Shaping a minibinder against sulfite reductase

The binder covers a mixed surface on a Rhodospirillales sulfite reductase: a helix bearing arginines and hydrophobic side chains, and neighboring strands and loops where aspartates lie among small nonpolar patches.

Target sequence: MKAITANRLRDGDVVFLGEGGRWVESFAEAALFARSDADAVLAAAKEKAEREQFGVDIYAFEVTEENGVPVPATMRERIRTAGPTVRTDLGKQAA

Starting binder, 64 residues: MTILERVIENQSRRYNISSKEDYLFLDKLEKAFKKGEEVPLKSEKDYALQEFFITVLNVKEALA

In silico complex, binder last:
């Protein structure tokens, strides 16, 4: 499975492509795509984002499962998705 | 506040960038980038610092 992410241009925040083509701030709300669909979805998202100057660094990444929960397969994307959820040295960080 | 300043502030909070060691690693990333070289990433913090660097770089390019 894959998900799509970008950095929103107005503030640089990490966002994910969600249902209905919306960009959401939480990976929990991100839409997951089969590998066969992800390339087409990514290409459309890039074209729209460039046209609207919405964001930068738009790409698809692998998603796997931990305890029945979707998680990024790579360390880079685990770091990007580490939002307001639990950290080893803190409870919740969200303002 | 400029867009770039806002991005730097928000991303610094996201990745908890505050220490001298953090800024030294960012400087190392910048120098390596200019030379077309890679910097080994060993810790979760190293990955976070690289993400910060890439994001700021990409935003700068988009605003240019």
């Amino acid at each position: 499975m894959k998900a799509i992410t970008a950095n929103r241009l107005r503030d640089g925040d990490v966002v994910f492509l969600g249902e209905g083509g919306r960009w959401v701030e939480s990976f929990a709300e991100a839409a997951l795509f089969a590998r066969s669909d992800a390339d087409a979805v990514l290409a459309a998202a890039k074209e729209k984002a460039e046209r609207e100057q919405f964001g930068v660094d738009i790409y698809a990444f692998e998603v796997t499962e931990e305890n029945g929960v979707p998680v990024p397969a790579t360390m880079r994307e685990r770091i990007r998705t580490a939002g307001p959820t639990v950290r080893t040295d803190l409870g919740k960080q969200a303002a | 506040m400029t867009i770039l300043e806002r991005v730097i502030e928000n991303q610094s909070r996201r990745y908890n960038i505050s220490s001298k060691e953090d800024y030294l690693f960012l400087d190392k990333l910048e120098k390596a980038f200019k030379k077309g070289e890679e910097v080994p990433l060993k810790s979760e913090k190293d990955y976070a610092l690289q993400e910060f660097f890439i994001t700021v770089l990409n935003v700068k390019e988009a605003l240019a």

Binder helix 1 lies along target D11 to V14 and reaches target I79 and R80. Helix 3 meets target M75, R76 and R80, then continues past target N7, V56 and L9.

All structures and effects on binding here are computed, not measured, and reflect how a structure prediction model judges the interface. Each design is made from the best one so far, called the parent, and compared with it. Changes are always in the binder, and target residues are marked as such.

What does N58F do in helix 3?

Result: Predicted binding is about the same, and the parent stays. The asparagine rests against target V56, while the phenylalanine also reaches target D57, a wider contact that brings no evident gain.

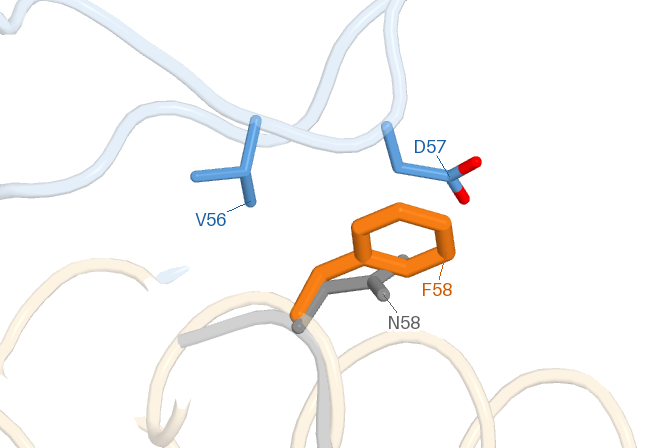
N58F beside target V56 and D57, with the old side chain gray, the new one orange and target residues blue. Each close-up shows one of several predicted models, with close polar atoms joined by dashes; the text follows the consensus of the predictions, so the two can differ.

What about exchanging one positive residue for another with R13K?

Result: The calculation has no real preference, so R13 remains. Neither side chain at this helix 1 position keeps a steady contact with the target, which fits the lack of effect.

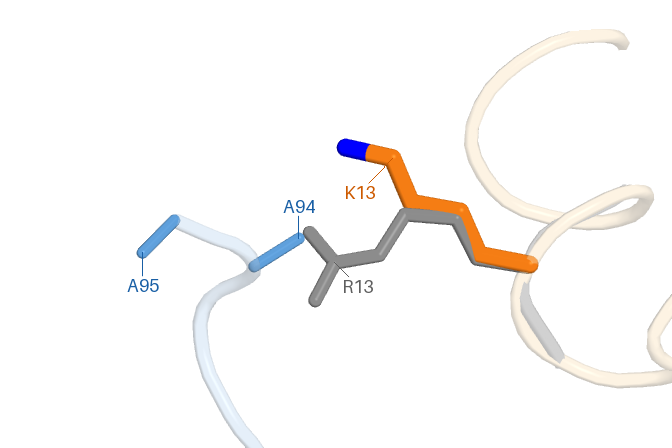
R13K, shown with target A94 and A95.

How do I3V in helix 1 and V59Y in helix 3 fare together?

Result: The pair is predicted to diminish binding and is dropped. In the parent, I3 grazes target L9 and R10, and V59 sits against target L9. The model cannot place the new design reliably. Tyrosine may be too bulky here, but either change could be responsible.

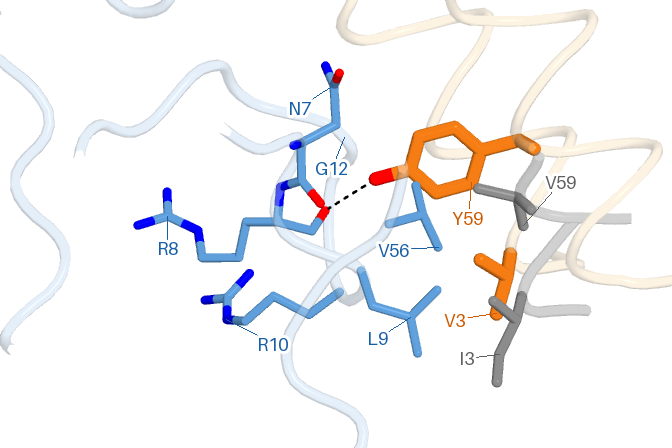
V59Y and I3V with target N7, R8, L9, R10, G12 and V56.

What happens when E51D is combined with N58F in helix 3?

Result: This design is more likely to bind, by the model, and becomes the parent. E51 forms salt bridges with target R76 and R80 but lies near the negative charge of target D57. The shorter aspartate keeps both bridges without that close approach. F58 contacts target V56 and D57, binder I54 gains contact with target R76, and binder E44 leaves target M75. Since N58F alone makes little difference, relief of charge repulsion is the likelier explanation.

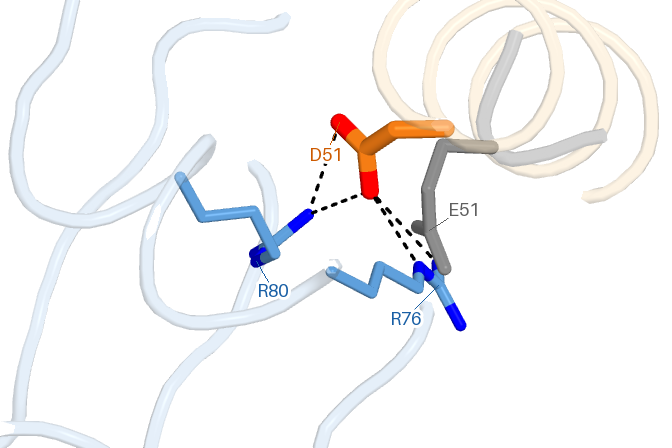
E51D with target R76 and R80.

What is the effect of Y15E in helix 1?

Result: It is strongly disfavored by the calculation. Y15 lies against target I79, and with glutamate there is no dependable picture of the complex. A charged carboxylate is probably a poor substitute for a ring beside this hydrophobic side chain.

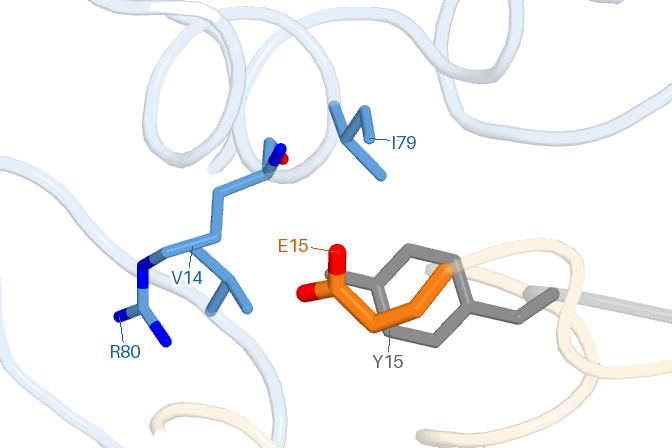
Y15E with target V14, I79 and R80.

What does L63A do at the end of helix 3?

Result: The design is much less likely to bind, by the model. L63 only brushes target L9, yet the alanine version cannot be positioned with confidence. So light a contact does not explain the loss, though leucine might support the binder's own fold.

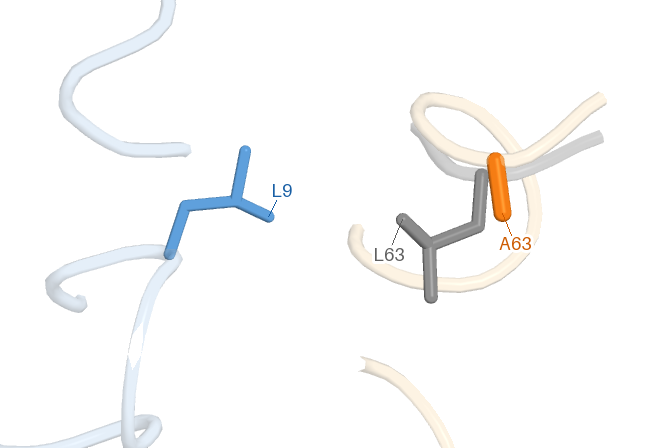
L63A with target L9.

How does Y15D compare with the parent?

Result: It is predicted to diminish binding sharply. The ring that meets target I79 is gone, and the binder's placement is again uncertain. Both acidic replacements fare badly, suggesting a need for nonpolar surface, an intolerance of negative charge, or both.

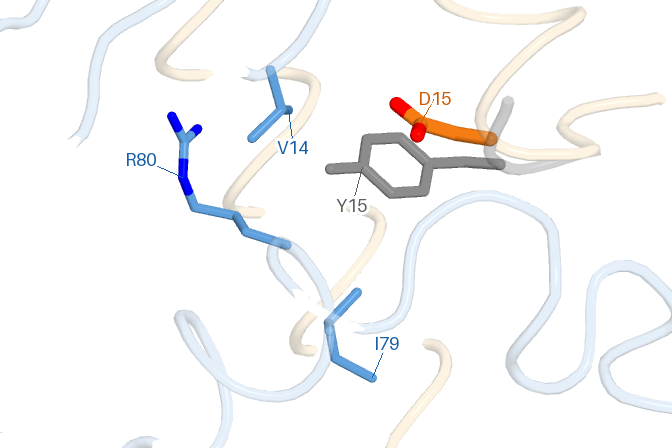
Y15D laid onto the parent's pose, with target V14, I79 and R80.

What comes of Q50Y in helix 3?

Result: It is predicted to boost binding greatly and is carried forward. Glutamine hardly reaches target R76, whereas tyrosine settles against it, and binder I54 gives up its contact there. An aromatic ring offers a broad face to arginine's long chain and flat charged group, which may account for the gain.

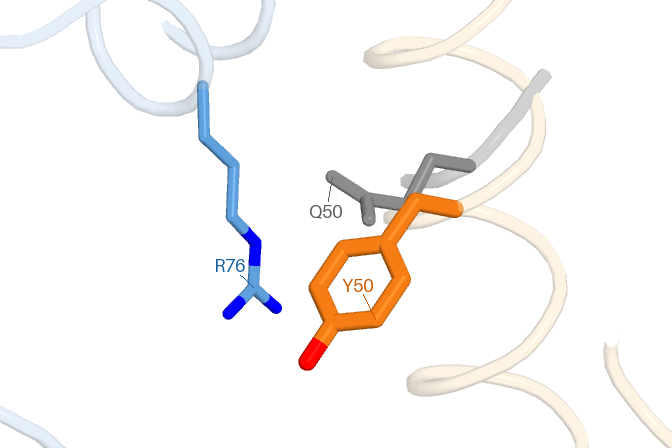
Q50Y with target R76.

What follows from I3L in helix 1?

Result: The calculation disfavors it, and I3 stays. Leucine makes fuller contact with target L9 and R10, which isoleucine only skims. The contacts do not explain the decline, a reminder that touching more of the target need not improve a design.

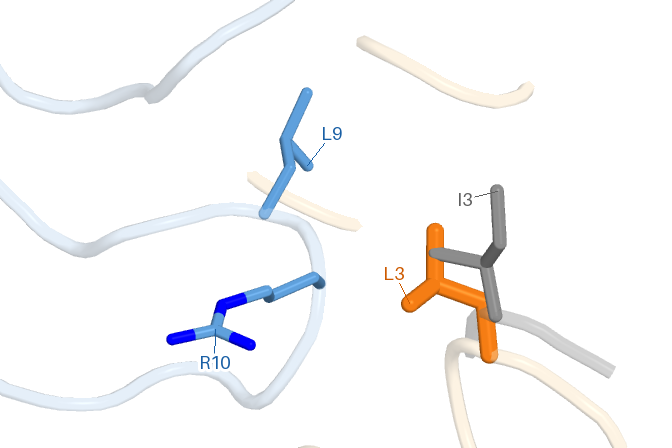
I3L with target L9 and R10.

How does the binder respond to R6S in helix 1 with Y47L in helix 3?

Result: By the model, it is far less likely to bind. R6 leans on target D11, while serine only grazes target R10 and D11. Y47 covers target M75 and R76, while leucine keeps the methionine and trades the arginine for target I79. Binder E44 gains a hydrogen bond to target T85, and binder R14 comes near the like charge of target K92. Lost packing at either changed position could be the cause.

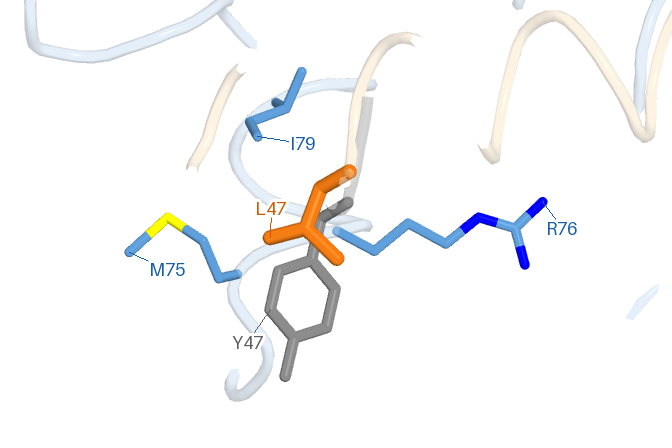
Y47L with target M75, R76 and I79.

What does a longer side chain, A62M, do in helix 3?

Result: It is predicted to diminish binding. Alanine makes only glancing contact with target L9 and V56, and methionine presses against both. Binder I3 also gains contact with target L9, and binder R6 hydrogen bonds to the backbone of target R10. These additions leave the decline unexplained, although space here may be limited.

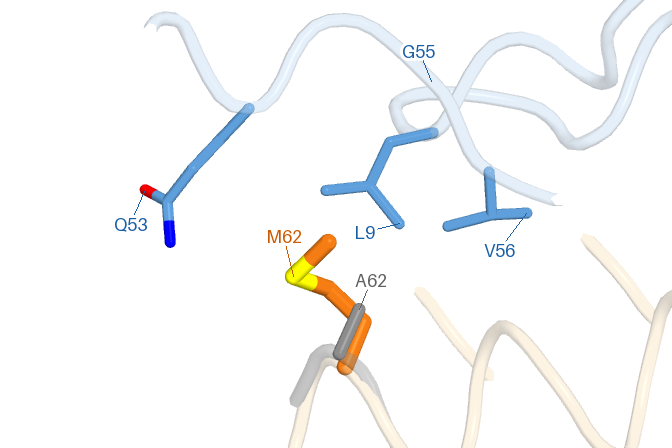
A62M with target L9, Q53, G55 and V56.

What about N10D in helix 1 together with Y47M?

Result: The pair is heavily disfavored by the calculation. In the parent, N10 hydrogen bonds to the backbone of target D11, and Y47 rests on target M75 and R76. No reliable arrangement emerges for the new design. Aspartate lacks asparagine's hydrogen bond donor and brings negative charge toward an acidic loop, while methionine removes a ring. Either could matter.

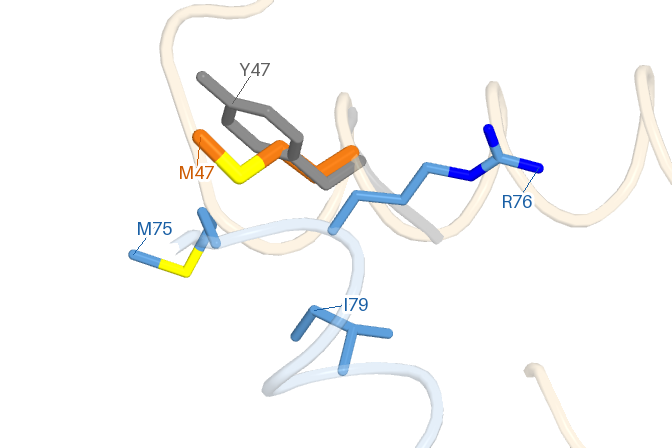
Y47M laid onto the parent's pose, with target M75, R76 and I79.

What do the neighboring changes R14I and Y15F do?

Result: They make binding much less likely, by the model, which cannot settle on a placement. R14 forms a salt bridge with target D13, touches target V14 and hydrogen bonds to the backbone of target R80. Isoleucine can make neither polar interaction, whereas phenylalanine retains a ring that could meet target I79. Chemistry points toward R14I, but the two changes are not separated.

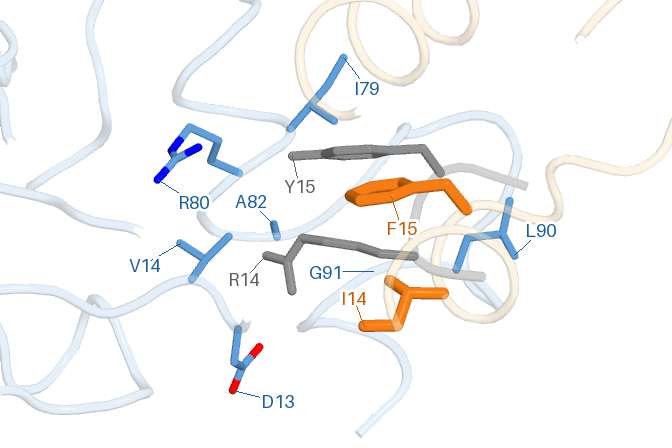
R14I and Y15F with target D13, V14, I79, R80, A82, L90 and G91.

How does N16G, in the loop after helix 1, fare?

Result: It is favored by the calculation and joins the parent. Asparagine has no lasting target contact, and glycine just brushes target L90. Nearby, binder R14 gains a backbone-to-backbone hydrogen bond with target G91 and nears the positive target K92, giving up its contacts with target V14 and R80. Binder E44 regains target M75. Glycine's backbone freedom may let the end of the helix sit more comfortably.

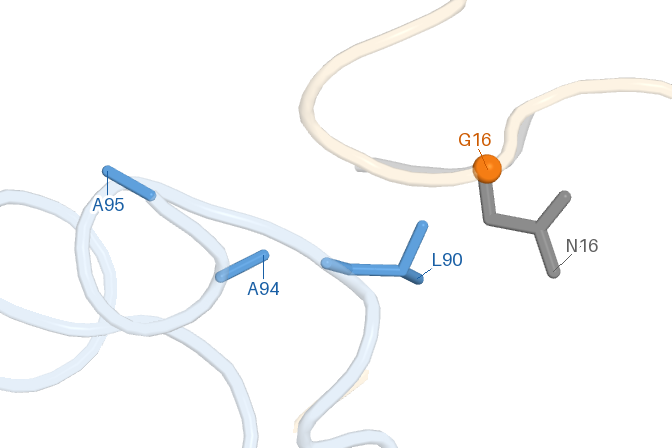
N16G with target L90, A94 and A95.

What happens with R6M and A62L together?

Result: They are predicted to diminish binding substantially. Methionine lies against target D11 as arginine does, leucine contacts target L9 and V56 more fully than alanine, and binder V7 loses touch with target D11. Crowding at position 62 would agree with A62M, but losing a positive charge beside an aspartate may also contribute.

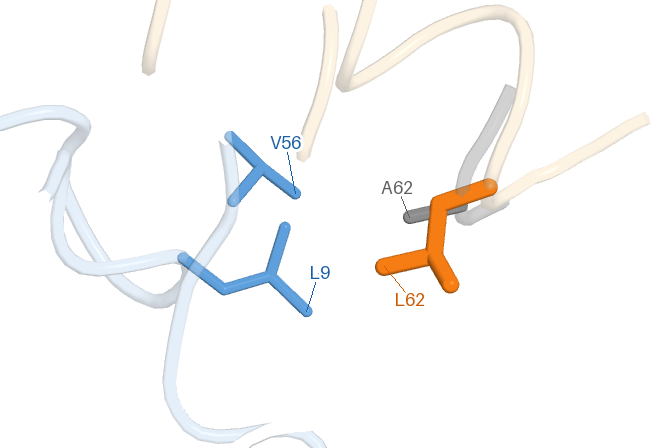
A62L with target L9 and V56.

What does D51E, a return to the starting residue, do in this parent?

Result: The calculation strongly disfavors it. Glutamate keeps the salt bridges to target R76 and R80, but no longer packs against the former and again approaches target D57. Binder Q11 also loses contact with target G12. This design isolates position 51 and supports the inference that the shorter acid reaches the arginines with less repulsion.

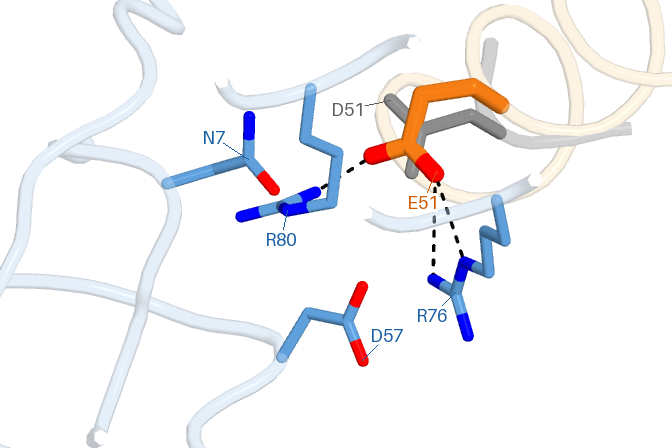
D51E with target N7, D57, R76 and R80.

How do F58V and A62L work out in helix 3?

Result: The design is far less likely to bind, by the model. Valine touches target V56 and D57 as phenylalanine does, and leucine again presses on target L9 and V56. The contacts offer no clear cause. Every design that enlarges A62 loses ground, though here the smaller residue at 58 may share the blame.

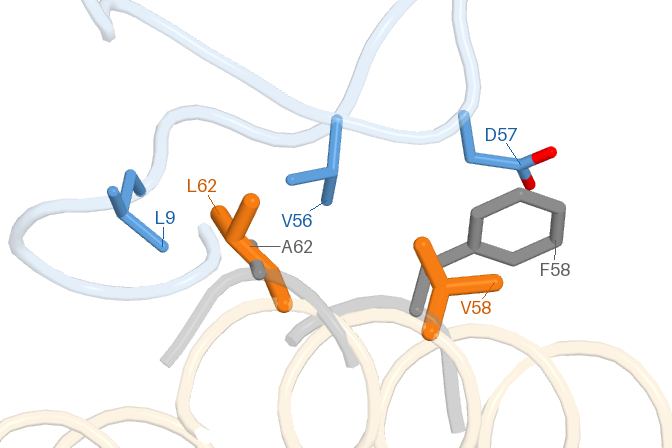
F58V and A62L with target L9, V56 and D57.

What is the effect of V7Y in helix 1?

Result: Binding is predicted to diminish markedly. Valine fits against target D11 and G12. Tyrosine keeps only the glycine contact and adds a hydrogen bond to target N7, while binder T55 loses its own bond to that residue. Binder R6 leaves target D11, and binder R14 loses its bond to target G91. Although binder T55 and V59 gain contacts with target D57 and V56, respectively, the large ring seems to unsettle the interface.

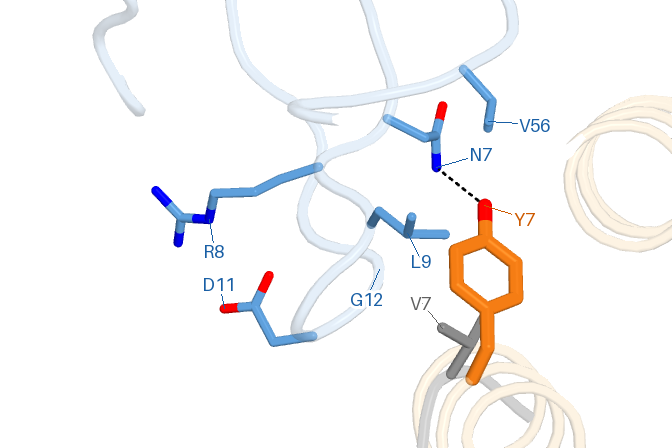
V7Y with target N7, R8, L9, D11, G12 and V56.

What does T55I do in helix 3?

Result: It is strongly disfavored by the calculation. Both side chains touch target N7, but isoleucine lacks the hydroxyl with which threonine hydrogen bonds to it. Binder D51 also loses its packing against target R76, while binder Q11 gains a hydrogen bond to the backbone of target G12. Covering a polar amide without offering it a partner is a plausible cost.

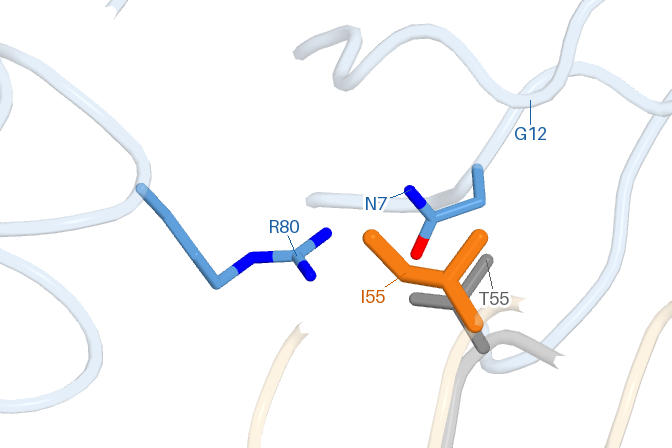
T55I with target N7, G12 and R80.

The best design overall carries N16G, Q50Y, E51D and N58F. By the model, it is much more likely to bind than the starting binder, and its interface is predicted with confidence.

Final sequence: MTILERVIENQSRRYGISSKEDYLFLDKLEKAFKKGEEVPLKSEKDYALYDFFITVLFVKEALA

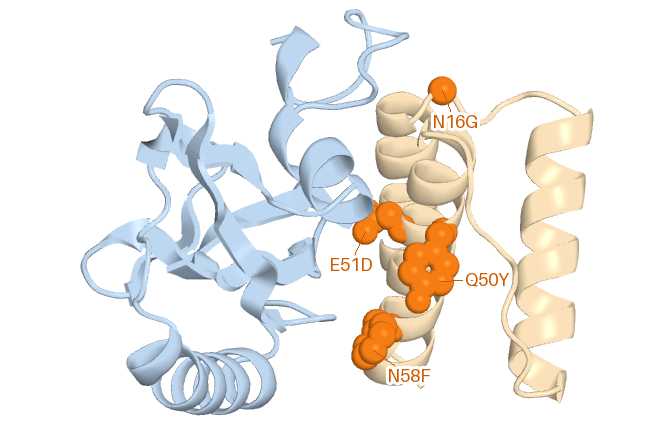
The whole final complex, with the target pale blue, the binder pale orange and side chains that differ from the start as orange spheres.

What, then, does this target want from a binder? Around target R76 and R80, the predictions favor a short acid at binder position 51, clear of target D57, and tyrosine at 50 against target R76. They also favor a hydrogen-bonding threonine at 55 for target N7, a compact valine at 7 against target D11 and G12, a ring at 15 for target I79, and glycine at 16.

The favored design also keeps binder R6 and N10 at target D11, binder R14 paired with target D13, binder Y47 over target M75 and R76, and binder V59 on target L9, though these are changed only in pairs. Binder E44, never varied, hydrogen bonds to target T85 and V86. Lysine at 13 appears tolerated, and phenylalanine at 58 shows no benefit alone.

The predictions argue against acids at 15, the longer acid at 51, a bulky ring at 7, loss of the hydroxyl at 55, leucine at 3, enlarging A62 and trimming L63. Overall, they favor matching each side chain's length, charge and hydrogen bonding to its site over simply adding contact.